# Nanobody mutations against a hemerythrin-like protein

The target is a hemerythrin-like domain-containing protein from Alphaproteobacteria.

Target sequence: MREGETELDMVRRHVEEGAQHIAQQRALIVHLRREDLPTSEAEALLVLFEDLQRQHQDHLARIEASGRDGAVEGR

Starting nanobody, numbered sequentially along its chain: QVQLQESGGGLVQPGGSLRLSCAASGFTFSKYDMYWVRQAPEKGLEWVSTIKADGPQTYYKDSVKGRFTVSRDNAKNTLYLQMNSLKPEDAAQYYCATQIRFRGIFILYRGQGTQVTVSS

Modelled complex:
């Protein structure tokens, strides 16, 4: 967790970074296909990035749900 | 030069435990997310676990949640994977890995791997 960053801020940053990694990997795969080059390893890495991004999104959803539930108290 | 060296693999029975280690050098270990990935013969690379650089956040493939624990010791530049309740489907070559940006793309750099074999 970076200085001054809440857990929510950190997980939002992870989601944003994950989206950037996926976009860049997809662009690489398009390039490889245009050049008639093998794509299997690049596609395997894309699946890895997508699996991790799903975990980032699930983590964000848990934090946001907890925050909404926590707002019921009188403070 | 990035160097990753896995150790701790071996033969265990179903239900057994192993602890994998990964010695890292050639980069600022504490600044990088680290991954455990695995590959069975004739299979593609499969993500197992991630530990983020900037927090104690860990993520696991669903099939290993509750059985595997990833950890890191930044003072020793070492990544660990504690594997409990091992199943035959966990048998694979296990690699520690990190992302390296090379020429505008991300490449998963990994070591030589360590073999985990699960048989009765």
């Amino acid at each position: 967790m970076r200085e001054g960053e809440t857990e929510l801020d950190m997980v939002r940053r992870h989601v944003e970074e994950g989206a950037q990694h996926i976009a860049q990997q997809r662009a690489l795969i398009v390039h490889l296909r245009r050049e008639d080059l093998p794509t299997s390893e690049a596609e395997a890495l894309l699946v890895l990035f997508e699996d991790l991004q799903r975990q980032h999104q699930d983590h964000l959803a848990r934090i946001e749900a907890s925050g909404r539930d926590g707002a019921v108290e009188g403070r | 030069q990035v160097q990753l060296q896995e150790s701790g693999g071996g033969l265990v029975q179903p239900g057994g435990s192993l602890r994998l280690s990964c010695a890292a050098s050639g980069f600022t270990f504490s600044k990088y997310d680290m991954y455990w990935v695995r590959q069975a013969p004739e299979k593609g690379l499969e993500w197992v676990s991630t530990i983020k650089a900037d927090g104690p956040q860990t993520y696991y493939k669903d099939s290993v949640k509750g059985r595997f624990t990833v950890s890191r010791d930044n003072a020793k530049n070492t990544l660990y994977l504690q594997m409990n309740s091992l199943k035959p489907e966990d048998a694979a070559q296990y690699y520690c890995a990190t992302q390296i940006r090379f020429r505008g793309i991300f490449i998963l750099y990994r070591g030589q791997g360590t073999q985990v074999t699960v048989s009765s």

None of these binders has been made or tested; all structures and outcomes are computed predictions.

## Y59E

Y59, in the binder's CDR2, lies against target residues L52, Q55, H56 and H59 and forms a hydrogen bond with H59. When it becomes glutamate, the modelled interaction gets far weaker.

The mutant cannot be placed reliably on the target. A flexible, charged side chain is probably a poor substitute for a broad ring lying along this helical surface. The starting design remains the parent.

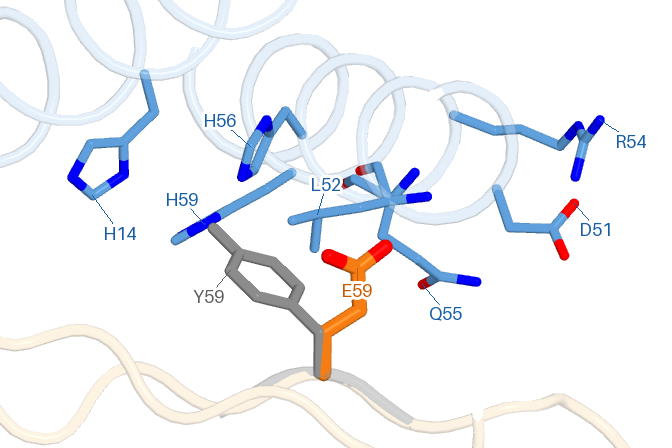
Y59E laid onto the parent's pose, with the old side chain gray, the new one orange and target residues, including L52, Q55, H56 and H59, blue. Each close-up shows one of several predicted models, with close polar atoms joined by dashes; the discussion ignores those that don't recur across predictions.

## Q57L

Also in CDR2, Q57 touches the target's M10 and H59. Replacing it with leucine increases predicted affinity, and this mutant becomes the parent.

Leucine keeps both partners, while binder Q99 gains a contact with target L45. The likely advantage is chemical: a nonpolar side chain of similar size can cover a methionine and a histidine ring without the cost of drawing an amide out of water.

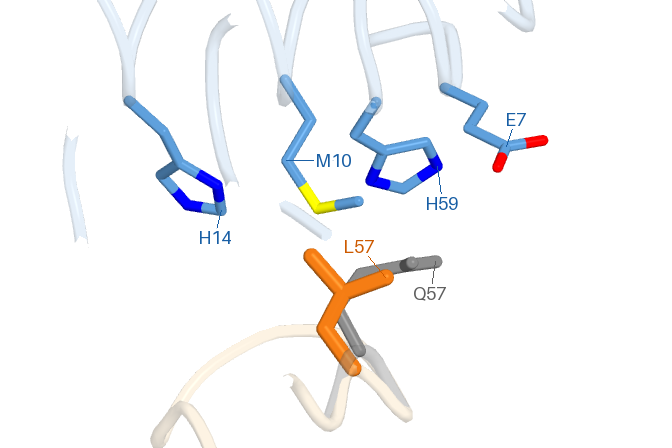
Q57L beside target M10 and H59.

## R101S + I105N

In CDR3, R101 hydrogen-bonds to target Q24, and I105 rests on target L28. The mutant with serine and asparagine at these positions ranks lower than the parent.

Neither new residue holds a steady contact, and binder Q99 loses target L45. Serine may be too short to reach its partner and asparagine too polar for a leucine surface, but their effects cannot be separated.

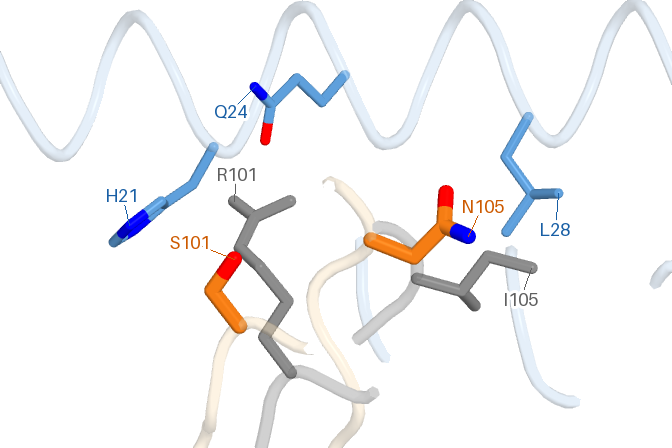
R101S + I105N with target H21, Q24 and L28.

## K52S

K52 of CDR2 lies against target H14 and hydrogen-bonds to target H56. Shortening it to serine is predicted to be very harmful.

No dependable binding arrangement emerges. Serine can form hydrogen bonds too, but it presumably lacks the reach that lets lysine engage one histidine with its carbon chain and another with its tip.

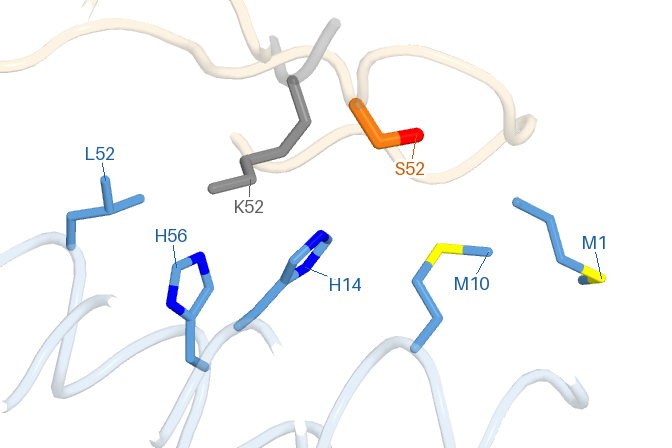
K52S near target H14, L52 and H56.

## L57W

The parent's L57, which contacts target M10 and H59, is enlarged to tryptophan. Predicted affinity decreases, so leucine stays.

Tryptophan still touches M10 but trades H59 for H14 on the target. Elsewhere, binder K52 loses its hydrogen bond to target H56, and binder Y35 and Q99 lose target L52 and L45, respectively. The large ring seems to fit only by unsettling the rest of the interface.

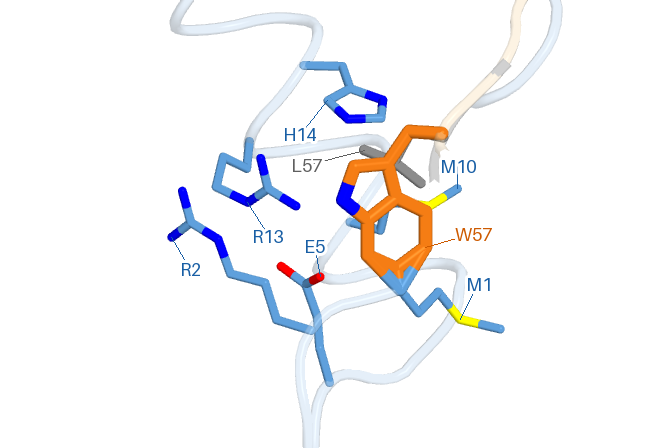
L57W near target M10, R13 and H14, with the parent laid onto the mutant's pose.

## D54I + L108F

D54 in CDR2 makes a salt bridge with target R13 and a hydrogen bond with target H14, while L108 in CDR3 touches target L45. With isoleucine and phenylalanine in their places, the modelled interaction gets weaker.

The binder shifts. I54 meets target M1 and R2, and F108 spreads over target L45, L48 and F49. Hydrogen bonds appear to target H21 and Q24, but binder Y35, W47 and T50 each lose a contact. The missing salt bridge, the bulkier ring or both could be responsible.

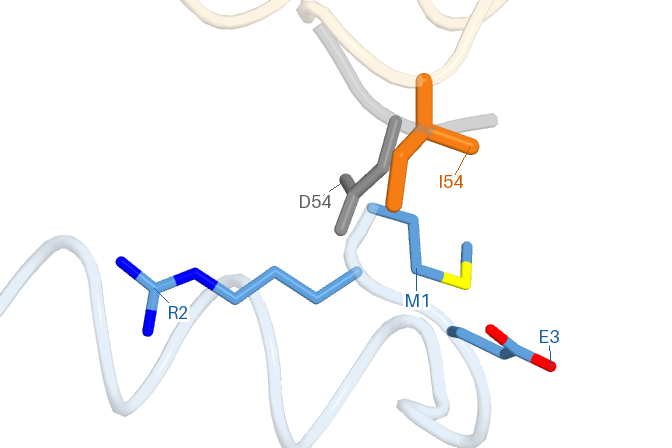
D54I near target M1, R2 and E3, with the parent laid onto the mutant's pose.

## F106Y

F106 of CDR3 sits against the target's H21 and F49. Tyrosine adds a single hydroxyl to this ring, and the mutant ranks lower.

Y106 keeps touching target H21 and now hydrogen-bonds to it, but the contact with F49 disappears. The new bond apparently does not repay the lost aromatic packing and the cost of partly burying a polar group.

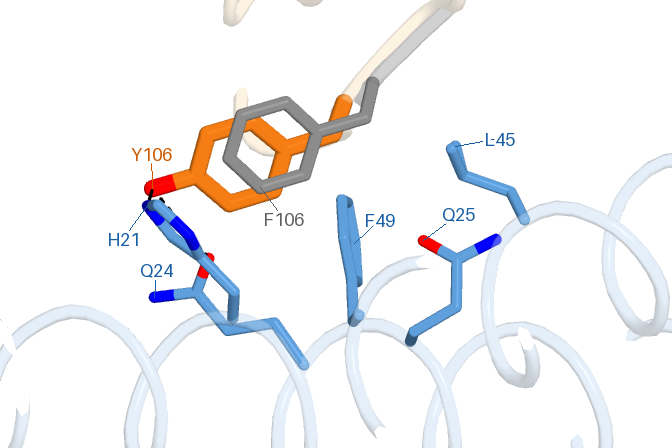
F106Y with target H21, Q24 and F49.

## Y35W

Y35, in CDR1, contacts target L48 and L52. A tryptophan here is predicted to be helpful, and it joins Q57L in the parent.

W35 retains both leucines and also reaches target F49. Binder F106 picks up target Q24, although binder Q99 loses target L45. The wider ring probably covers this hydrophobic helix face more completely.

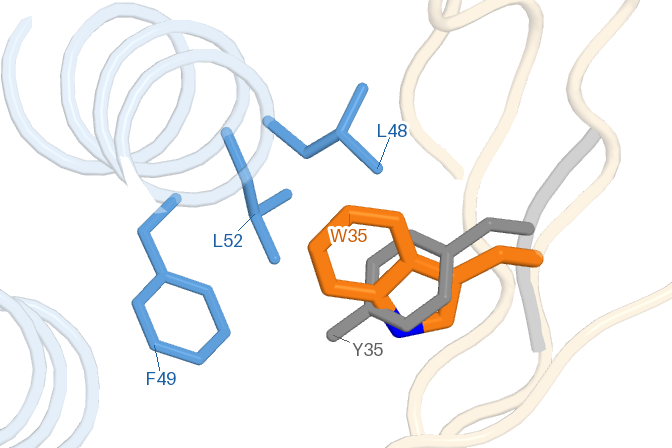
Y35W against target L48, F49 and L52.

## Y59H + R101T

Histidine replaces binder Y59, which touches target L52, Q55 and H56 and hydrogen-bonds to H59. Threonine replaces binder R101, the hydrogen-bond partner of target Q24. Predicted affinity decreases sharply.

The modelled complex is too uncertain for new contacts to be assigned. Histidine offers a smaller, more polar ring and threonine much less reach, so the pair may weaken two separate parts of the interface at once.

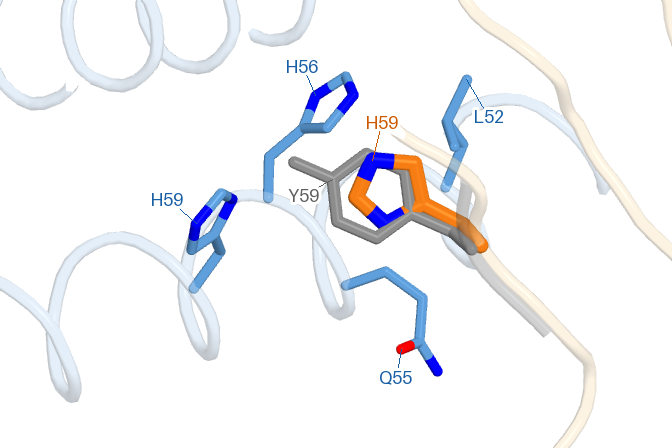
Y59H beside target L52, Q55, H56 and H59.

## T50A

T50 is a small CDR2 residue in contact with target L52. Trimmed to alanine, it gives a mutant that ranks far lower than the parent.

A50 still touches L52, but the surroundings rearrange. Binder W35 trades target L52 for L45, and binder W47 leaves target Q55 while gaining L48 and a hydrogen bond to D51. The bond from binder K52 to target H56 is lost. Threonine may therefore matter chiefly by holding its larger neighbours in position.

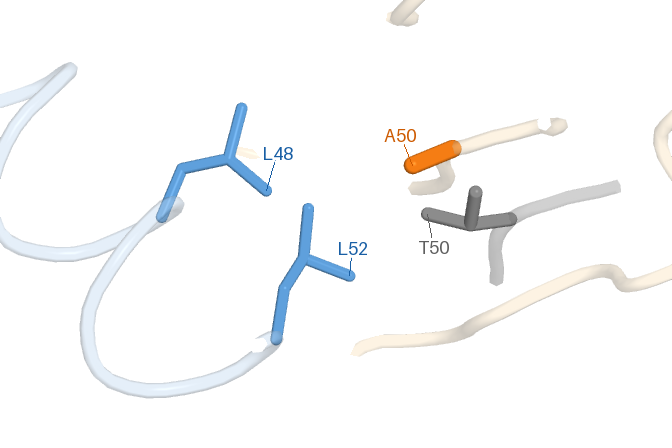
T50A with target L48 and L52.

## W35L

The parent's W35 spans target L48, F49 and L52. Exchanging it for leucine makes the modelled interaction much weaker.

L35 has no consistent partner on the target. Binder W47 trades target D51 for L52, binder R101 loses its bond to target Q24, and binder F106 parts from target F49. The order at this position, tryptophan above tyrosine and far above leucine, suggests that a hydrophobic side chain helps only if it is large enough to cross the gap.

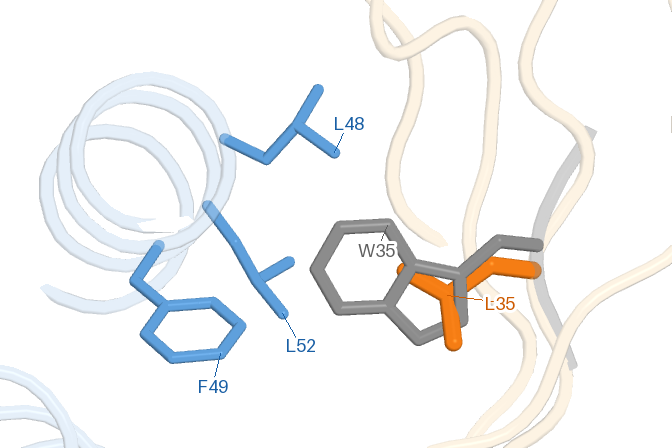
W35L opposite target L48, F49 and L52.

## L108A

L108 in CDR3, which rests on target L45, is cut back to alanine. The result is a large decrease in predicted affinity.

Alanine still reaches L45, yet binder R101 and F106 lose their contacts with target Q24 and F49, respectively. Leucine's bulk probably both covers hydrophobic surface and supports the rest of the loop.

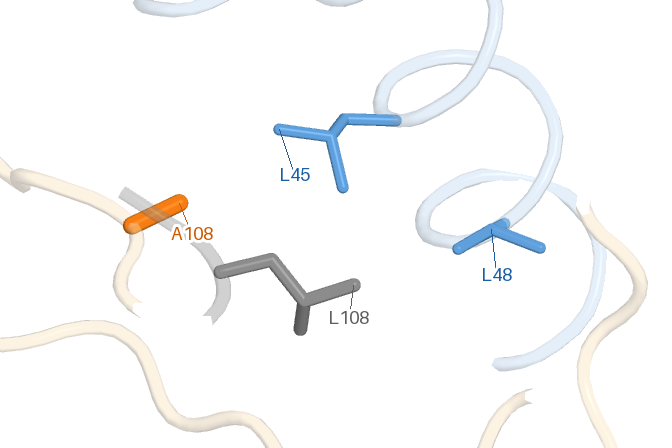
L108A near target L45 and L48.

## D54G + Y59F

Binder D54 pairs with target R13 and hydrogen-bonds to H14, though it also lies near the target's like-charged E5. Binder Y59 covers target L52, Q55, H56 and H59, bonding to the last. Changing them to glycine and phenylalanine is predicted to be very harmful.

The mutant has no trustworthy placement. Any relief of charge repulsion seems to be outweighed by removing the carboxylate and the hydroxyl, and glycine may also loosen CDR2. The share due to each mutation is unknown.

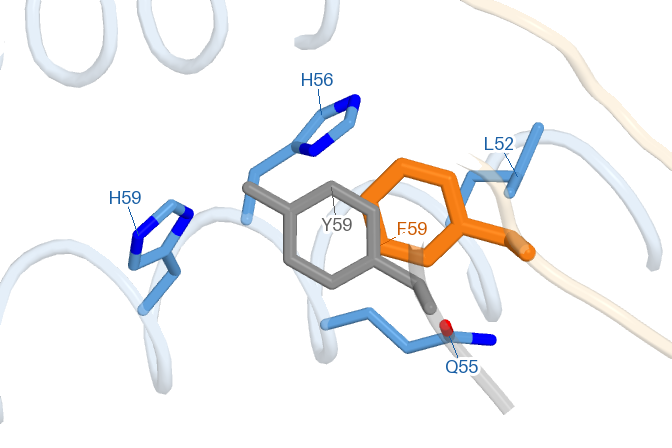
Y59F with target L52, Q55, H56 and H59.

## K31D + Q99V

K31 in CDR1 makes no lasting contact with the target, whereas Q99 in CDR3 touches target F49. With aspartate and valine at these positions, the modelled interaction gets much stronger. Both mutations pass into the parent.

D31 also lacks a steady partner, and V99 still touches F49, so these contacts do not explain the gain. Compact, nonpolar valine may suit the aromatic surface better than glutamine, and the charge reversal could act at a distance. Neither mutation is examined alone, so the credit belongs to the pair.

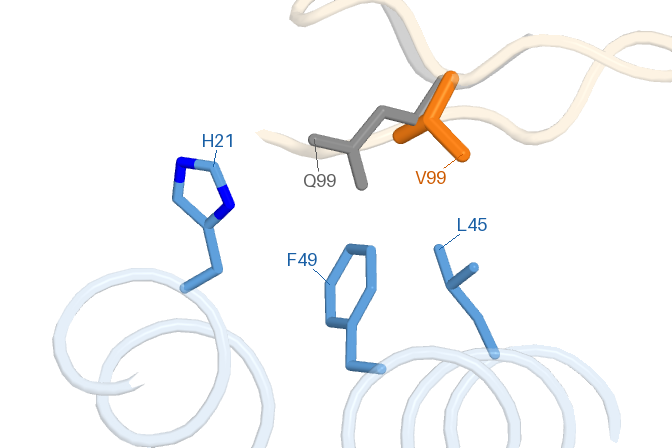
Q99V among target H21, L45 and F49.

## R101K

Binder R101 hydrogen-bonds to target Q24. Substituting lysine is predicted to be harmless but no real improvement, and the parent keeps arginine.

K101 bonds to the same glutamine. A long side chain ending in a hydrogen-bond donor appears to be sufficient here.

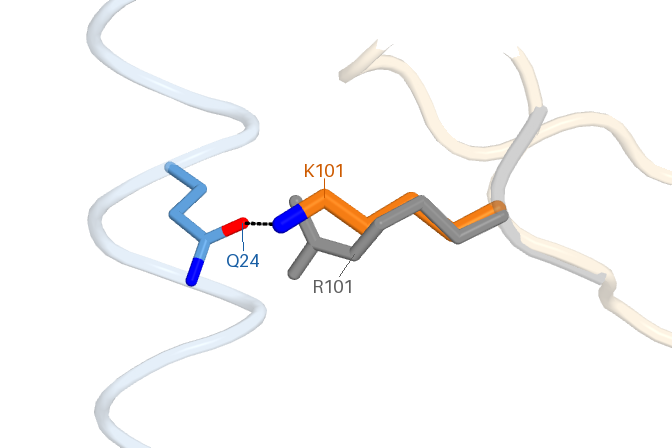
R101K beside target Q24.

## L57D + Y59L

In CDR2, L57 contacts target M10 and H59, while Y59 lies along target L52, Q55 and H56 and bonds to H59. The mutant carrying aspartate and leucine in their places ranks far lower, leaving the parent unchanged.

D57 touches target M10 and hydrogen-bonds to H14, and L59 keeps target L52, Q55 and H56, but neither reaches H59. Binder D54 loses its own bond to target H14, and binder V37 and I105 lose target L48 and L28. Gains elsewhere, including bonds from binder D62 and K65 to target Q55, do not compensate. Uncovering target H59 and placing a charge against its M10 are both plausible costs.

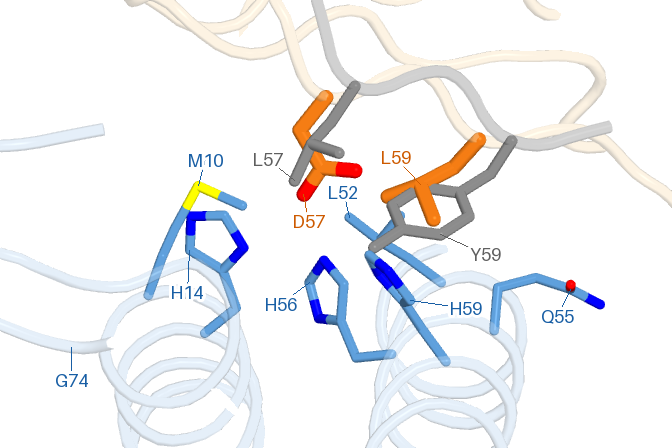
L57D + Y59L with target M10, H14, L52, Q55, H56 and H59.

## Y35W + Q57L + K31D + Q99V

The highest-ranking design carries these four mutations, and its predicted affinity is far higher than that of the starting nanobody. Its interface is modelled with confidence.

Final sequence: QVQLQESGGGLVQPGGSLRLSCAASGFTFSDYDMWWVRQAPEKGLEWVSTIKADGPLTYYKDSVKGRFTVSRDNAKNTLYLQMNSLKPEDAAQYYCATVIRFRGIFILYRGQGTQVTVSS

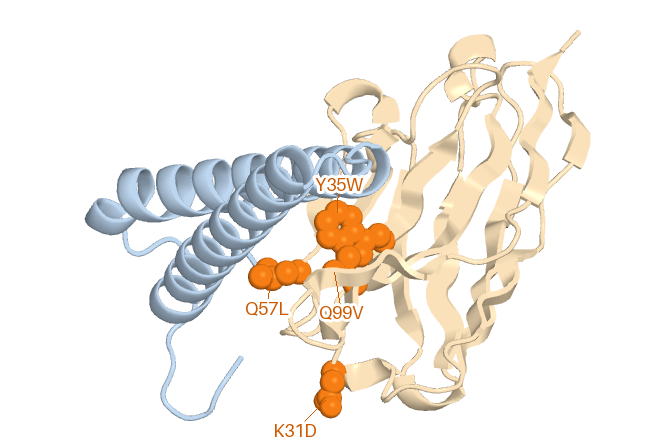
The whole final complex, with the target pale blue, the binder pale orange and the side chains that differ from the start as orange spheres.

## What the predictions favor against this target

The target's hydrophobic helix face of L45, L48, F49 and L52 is best met by well-fitted, mostly nonpolar side chains. On the binder, the predictions favor tryptophan at 35, threonine at 50, phenylalanine at 106 and leucine at 108, along with valine at 99 paired with aspartate at 31. Framework residues extend the coverage, with V37 on target L48 and W47 on target D51 and Q55.

In CDR2, the favored residues mix packing with polar bonds: a long K52 for target H14 and H56, an acidic D54 for target R13 and H14, a medium-sized nonpolar L57 for target M10 and H59, and Y59 along the target helix from L52 to H59. Every mutant lacking that tyrosine ranks far lower, though only Y59E isolates it. In CDR3, either arginine or lysine at 101 serves target Q24, and I105 covers target L28. The evidence for binder D54 and I105 comes only from double mutants.

The predictions disfavor shrinking binder positions 35, 50, 52 or 108, putting a charge at 59, oversizing 57 and adding a hydroxyl at 106. An extra hydrogen bond or a larger ring is unlikely to help if it displaces the contacts around it.